Shaping a minibinder against a peptidase A2 domain

The target was a peptidase A2 domain-containing protein from the TACK group of archaea. Its site spanned strands, helices and loops, with hydrophobic side chains lying among charged ones.

Target sequence: MGLVYVDLVVKHGGRGRWVRALVDSGATYTVLRRDVWEELGLRPMGEMEFVLADGTVVKRAVSEALIELPGYGERRSPVVLGESGDESILGVVTLEIFGLVLDPFERKLRPMRAPMKHLLFKRAGAGRLLFLN

Starting binder, a helical chain of 63 residues: MDELEEFVEEFLELGDKEERLELMIEFFRYYDEHGDDDDDPELRKKYMKAFIEMMKQYSKFNQ

Co-folded model of the target and the binder:
Amino acid sequence: MGLVYVDLVVKHGGRGRWVRALVDSGATYTVLRRDVWEELGLRPMGEMEFVLADGTVVKRAVSEALIELPGYGERRSPVVLGESGDESILGVVTLEIFGLVLDPFERKLRPMRAPMKHLLFKRAGAGRLLFLN
Amino acid sequence: MDELEEFVEEFLELGDKEERLELMIEFFRYYDEHGDDDDDPELRKKYMKAFIEMMKQYSKFNQ
């Protein structure tokens, strides 16, 4: 079973950059290679710890960017700001924002089958303030 | 208590990792769809701060 890559556009501040990203359904968050987010001028909005494949614990900044997936539209997504040696990865959170899942047998993205449950709309208090429609 | 802080607290009460992830996605979609309605950069920062806290707690849940 081979690797699956997608070409997407990362946008910020009226600028865009084509990115070839590895689709990784084992990665929770999308990671952008350092040269990508530096060129776009993405700024840290926080940071958190991650465990690398070799077990090393590192800190990485978190930001947000507009991502265009050709054929699937354009959505904002949280992104991890990668450092030296990090590759660009399209993670599960971004896929689910687009309503997509990786099909490991067809090796392509496809729509998610089941609609998401909207737990916020079932909670009268805090959820109502965030989802007034 | 700040209403976003209340939201994060309710997120932490979810005992199912998949429900937490679904709530994070729903929160971010709402933020994307409605973040520009107020033309308020400080509100956008508050939403992202809350989201990043949920990211941190989600990562801890798996351990």

All structures and outcomes here were computed, so experiments might show different effects on binding. Each candidate was made from the best design so far, the parent, and compared with it.

1. The first candidate carried K49Q/S59Q in the binder's third helix. Lys49 had no lasting partner, and Ser59 grazed the target's Tyr29 and Met48. It performed on a par with the parent in silico and was set aside. Gln49 and Gln59 hydrogen-bonded to the target backbone at Met45 and Glu49, respectively, but the added bonds brought no net gain.

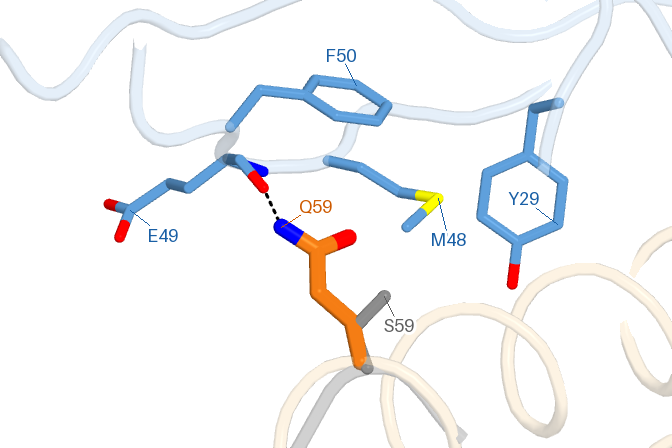
S59Q near the target's Tyr29, Met48, Glu49 and Phe50, with the old side chain gray, the new one orange and target residues blue. Each close-up shows one of several predicted models, with close polar atoms joined by dashes; the description keeps to bonds found in a majority of the models.

2. Next came E10W/M55W. Glu10, in the first helix, brushed the target's Arg123 and Ala126, while Met55, in the third, nestled against its Tyr29, Met48 and Val62. This candidate underperformed in silico. Trp10 met the target's Arg123 and Trp55 hydrogen-bonded to its Tyr29, but binder Ile52 and Tyr58 lost contacts. A rigid indole may have crowded a spot that suited flexible methionine.

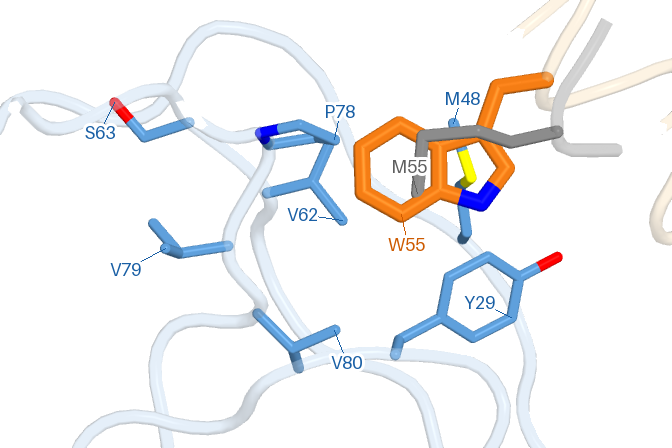
M55W among target residues including Tyr29, Met48, Val62 and Pro78.

3. In I25V/P41E/S59Q, the second helix's Ile25 had rested on the target's Val93, Glu96 and Ile97. Pro41 had no steady partner, and Ser59 again had only glancing ones. The candidate outperformed the parent in silico and replaced it. Val25 exchanged the target's Val93 for Met116, Gln59 bonded to its Glu49 backbone, and Glu41 stayed clear. New contacts from binder Leu21, Leu23 and Glu26 suggested a better-seated helix, though no substitution could be credited alone.

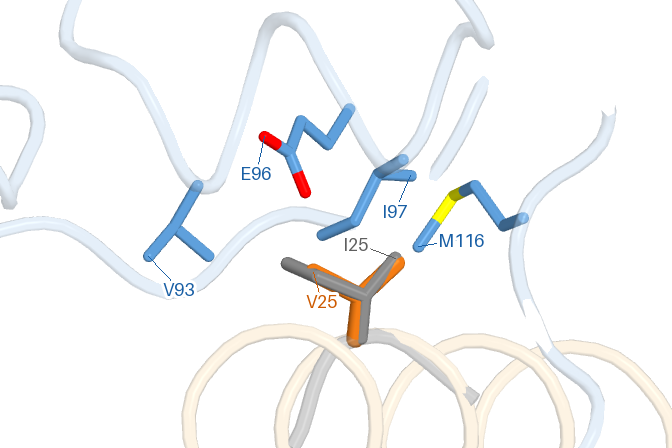
I25V beside the target's Val93, Glu96, Ile97 and Met116.

4. E33D/D36G altered the end of the second helix and the following loop. Glu33 had skimmed the target's Arg75, and Asp36 had no regular contact. In silico the pair outperformed the parent, and both were carried forward. Asp33 formed a salt bridge with the target's Arg75, and the Gly36 backbone hydrogen-bonded to its Arg76. The shorter acid and more pliable loop probably fitted these arginines better.

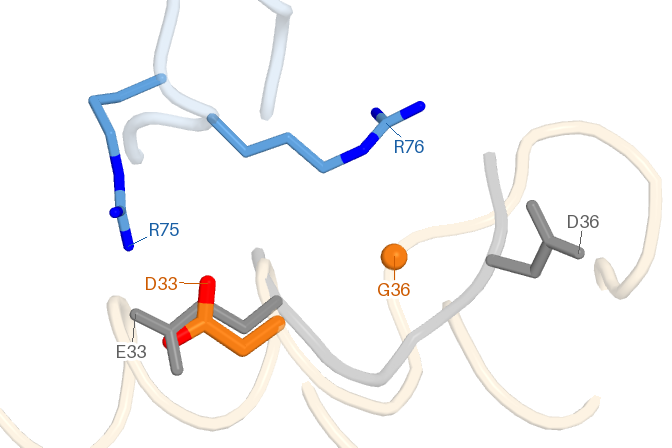
D36G and E33D by the target's Arg75 and Arg76, with the old binder laid onto the new pose.

5. With E6D/E10D/M48D, aspartate went into both outer helices. Glu6 had formed a salt bridge with the target's Arg128, Glu10 had grazed its Arg123, and binder Met48 had covered its Met45, Ser63 and Glu64. The candidate underperformed by a wide margin in silico. The pose shifted, Asp6 and Asp10 lost touch, and Asp48 retained only the target's Met45. Shorter reach and a negative charge near the target's Glu64 were both plausible causes.

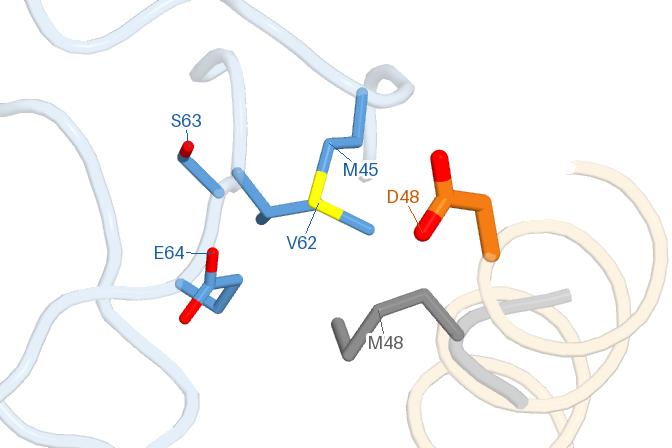
M48D facing the target's Met45, Val62, Ser63 and Glu64.

6. The substitutions E3K/D37E/K45M touched each end of the first two helices' span and the third helix. Glu3 and Asp37 lightly met the target's Leu129 and Arg76, respectively, and Lys45 leaned on its Met45. The candidate matched the parent in silico and was not kept. Lys3 had no steady partner, while the other two positions kept their contacts, suggesting tolerance at these sites.

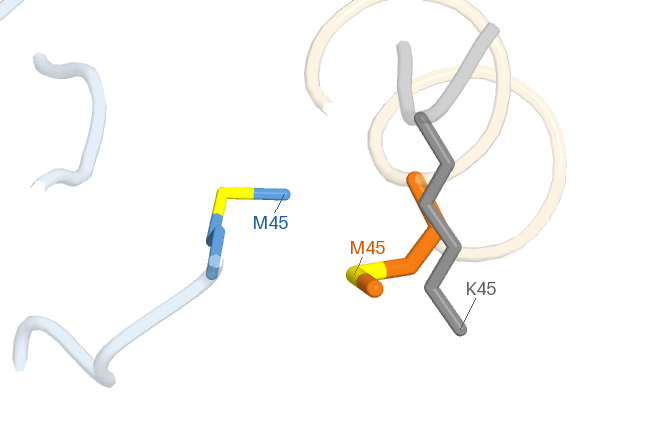
K45M next to the target's Met45.

7. D32Q/K45M followed. Asp32, in the second helix, had a salt bridge to the target's Arg75 and a hydrogen bond to its Arg76 backbone; Lys45 lay against its Met45. The result underperformed in silico. Gln32 kept the hydrogen bond but could not form the salt bridge. Since K45M had just appeared in a neutral candidate, suspicion fell on the glutamine.

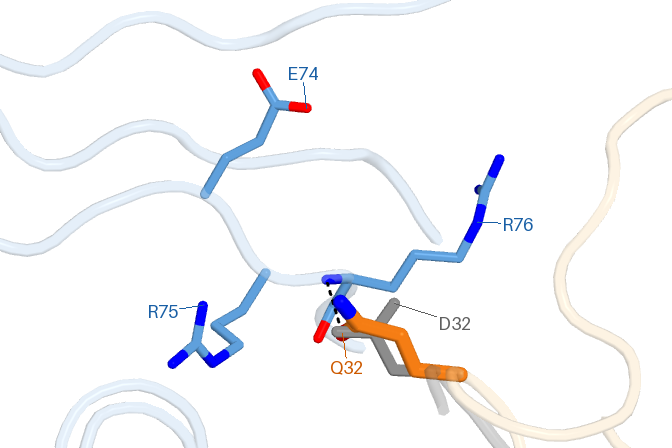
D32Q alongside the target's Glu74, Arg75 and Arg76.

8. In E22A/F28Y/R44Q, Glu22 had only brushed the target's Lys117. Phe28, midway along the second helix, sat against the target's Glu64, Arg76, Ser77, Pro78 and Ile97, and Arg44 was salt-bridged to that same Glu64. This combination underperformed the parent in silico. Tyr28 hydrogen-bonded to the target's Glu64, but Gln44 lost the bridge and Ala22 had no partner. The lost charge pair, or the cost of burying a hydroxyl, may have outweighed the new bond.

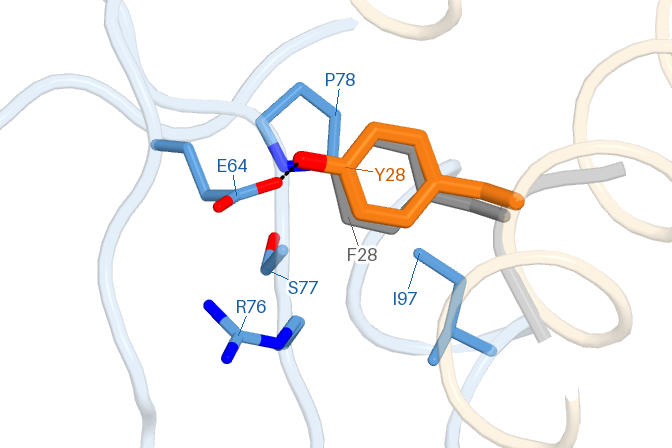
F28Y amid the target's Glu64, Arg76, Ser77, Pro78 and Ile97.

9. K17P/G35I changed the two ends of the second helix, where neither old residue had steady target contact. The candidate outperformed in silico and became the parent. The new side chains also stayed off the target, yet binder Asp32 and Asp37 gained salt bridges to its Arg76, and the Met55 backbone bonded to its Tyr29. Any effect was presumably indirect: proline suits the start of a helix, and replacing glycine restricts the backbone.

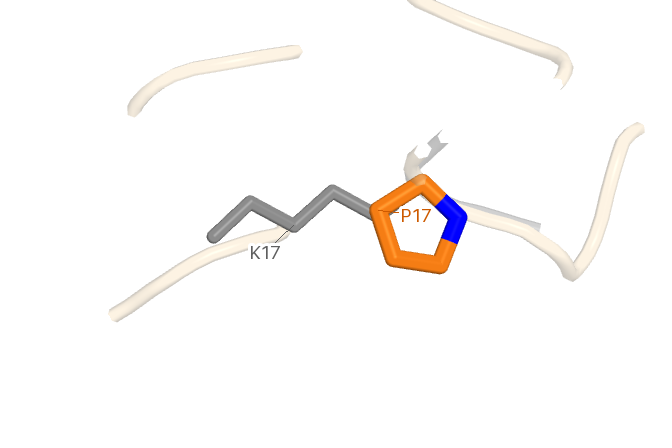
K17P, with no target residue close enough to be drawn.

10. Then came R29K/K45M. Arg29, in the second helix, had hydrogen-bonded to the target backbone at Glu96 and Ile97, and Lys45 now just grazed the target's Met45. Performance in silico was level with the parent, which stayed. Lys29 gave up those bonds but lay against the target's Ile97 and bonded through its backbone to Arg75, which may have compensated.

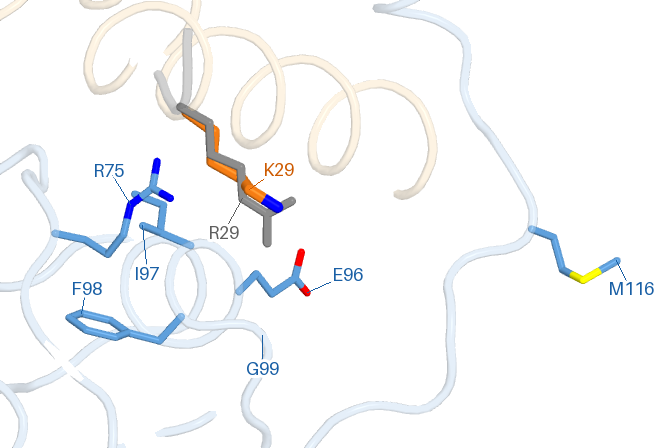
R29K near target residues including Arg75, Glu96 and Ile97.

11. R29K/D32Q combined two second-helix substitutions. Arg29 held the target backbone at Glu96 and Ile97, while Asp32 held its Arg76 by a salt bridge and a backbone hydrogen bond. The candidate heavily underperformed in silico. Lys29 merely rested on the target's Ile97, Gln32 lacked the bridge, and binder Tyr31 and Gly36 both let go of Arg76. The longer glutamine may have unsettled its neighbours.

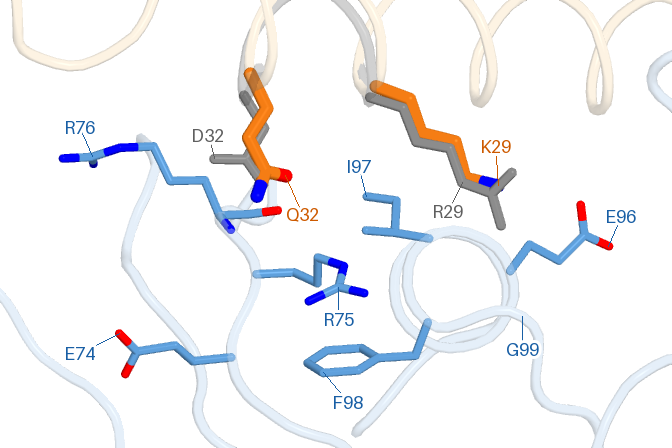
D32Q and R29K with target residues including Arg75, Arg76, Glu96 and Ile97.

12. L23G/D32A shortened two side chains in that helix. Leu23 had no steady partner, and Asp32 was engaged with the target's Arg76. In silico this candidate held even with the parent and was not adopted. Ala32 touched the target's Arg76 without the polar bonds, while binder Glu10 gained contacts with its Phe121 and Lys122. Unless those gains masked a penalty, lost charge alone did not explain the glutamine results.

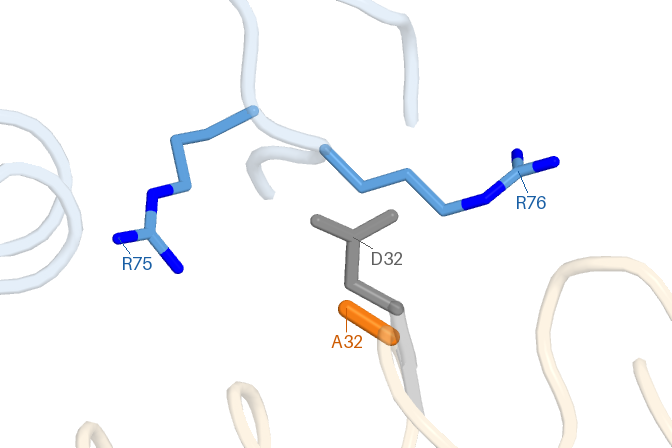
D32A by the target's Arg75 and Arg76.

13. In D32Q/R44H/K45M, Asp32 again started out bridged to the target's Arg76, while Arg44 and Lys45 skimmed its Met45. The trio underperformed in silico. His44 made only faint contact and binder Met45 settled against its target namesake. With Gln32 present, binder Tyr31 and Asp37 lost their hold on the target's Arg76, again suggesting local disruption.

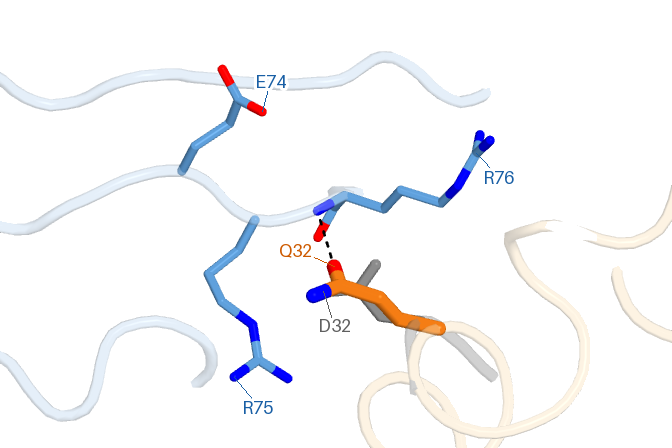
D32Q near the target's Glu74, Arg75 and Arg76.

14. E22Q/D32Q swapped second-helix acids for amides. Glu22 had rested on the target's Met116, and Asp32 had paired with its Arg76. This candidate underperformed sharply in silico. Gln22 added contact with the target's Leu119, but around Gln32, binder Tyr31, Asp33 and Gly36 lost interactions with the two arginines. That disturbance seemed the likelier cause, although Gln22 could have contributed.

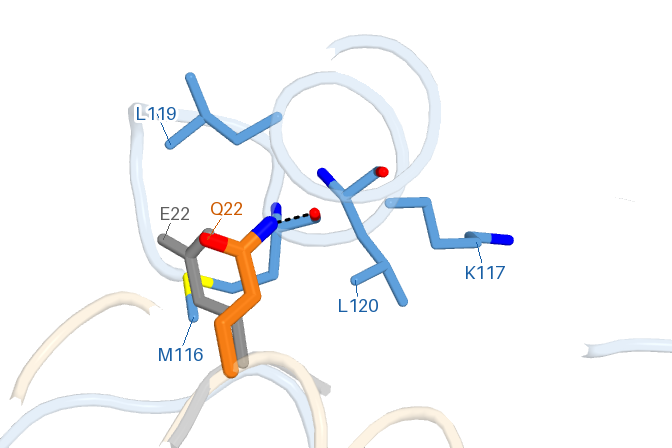
E22Q beside the target's Met116, Lys117, Leu119 and Leu120.

15. For M24L/R44H, the second helix's Met24 had lain against the target's Tyr29, and Arg44 had grazed its Met45. The parent was retained, as the candidate underperformed in silico. Leu24 scarcely reached the tyrosine, His44 remained marginal, and binder Tyr31 lost its hydrogen bond to the target's Glu64. Branched leucine may have lacked methionine's reach, but the histidine was not ruled out.

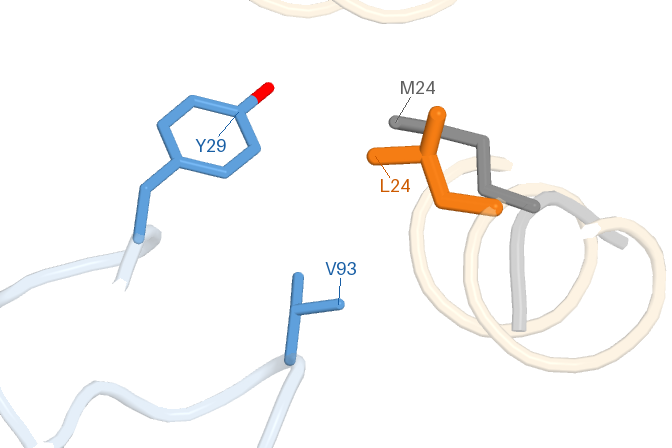
M24L with the target's Tyr29 and Val93.

16. D16T/E22Q/D32Q included a loop position, Asp16, with no steady contact; Glu22 met the target's Met116 and Asp32 its Arg76. The candidate underperformed greatly in silico. The pose moved, Thr16 stayed clear, Gln22 loosened, and binder Tyr31 and Gly36 again released the target's Arg76. Glutamine at position 32 was once more the likely common factor.

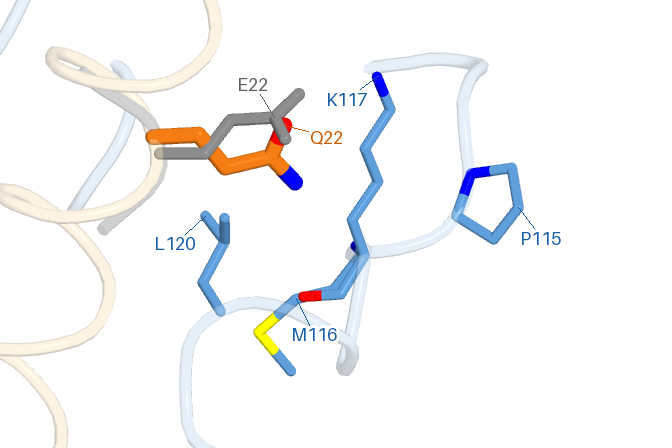
E22Q near the target's Pro115, Met116, Lys117 and Leu120.

The best design was candidate 9, carrying K17P/I25V/E33D/G35I/D36G/P41E/S59Q. It far outperformed the starting binder in silico, with a confidently predicted interface.

Final sequence: MDELEEFVEEFLELGDPEERLELMVEFFRYYDDHIGDDDDEELRKKYMKAFIEMMKQYQKFNQ

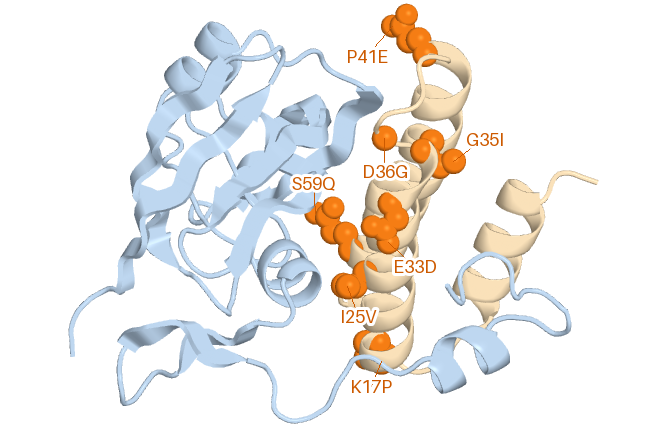
The final complex, with the target pale blue, the binder pale orange and side chains that differ from the start as orange spheres.

The predictions favored a hydrophobic centre. Binder Val25 and aromatic Phe28 covered the area around the target's Ile97 and Pro78, while flexible Met24, Met48 and Met55, together with Ile52, fitted its Tyr29, Met45, Met48 and Val62. Binder Phe7, Phe27 and Tyr30 gathered on the target's Phe131.

Around that centre, the predictions favored short acids at binder positions 32, 33 and 37 facing the target's Arg75 and Arg76, with glycine at 36, and a longer acid at 6 reaching its Arg128. Binder Arg29, Tyr31 and Gln59 supplied hydrogen bonds, and Pro17 and Ile35 flanked the second helix.

The clearest thing to avoid was glutamine at binder position 32: it was never tried alone, but every candidate carrying it underperformed in silico, whereas one with alanine did not. Aspartate at 48, tryptophan at 55, tyrosine at 28, leucine at 24 and replacements for Arg44 also appeared only in disfavored combinations, though their individual shares remained uncertain.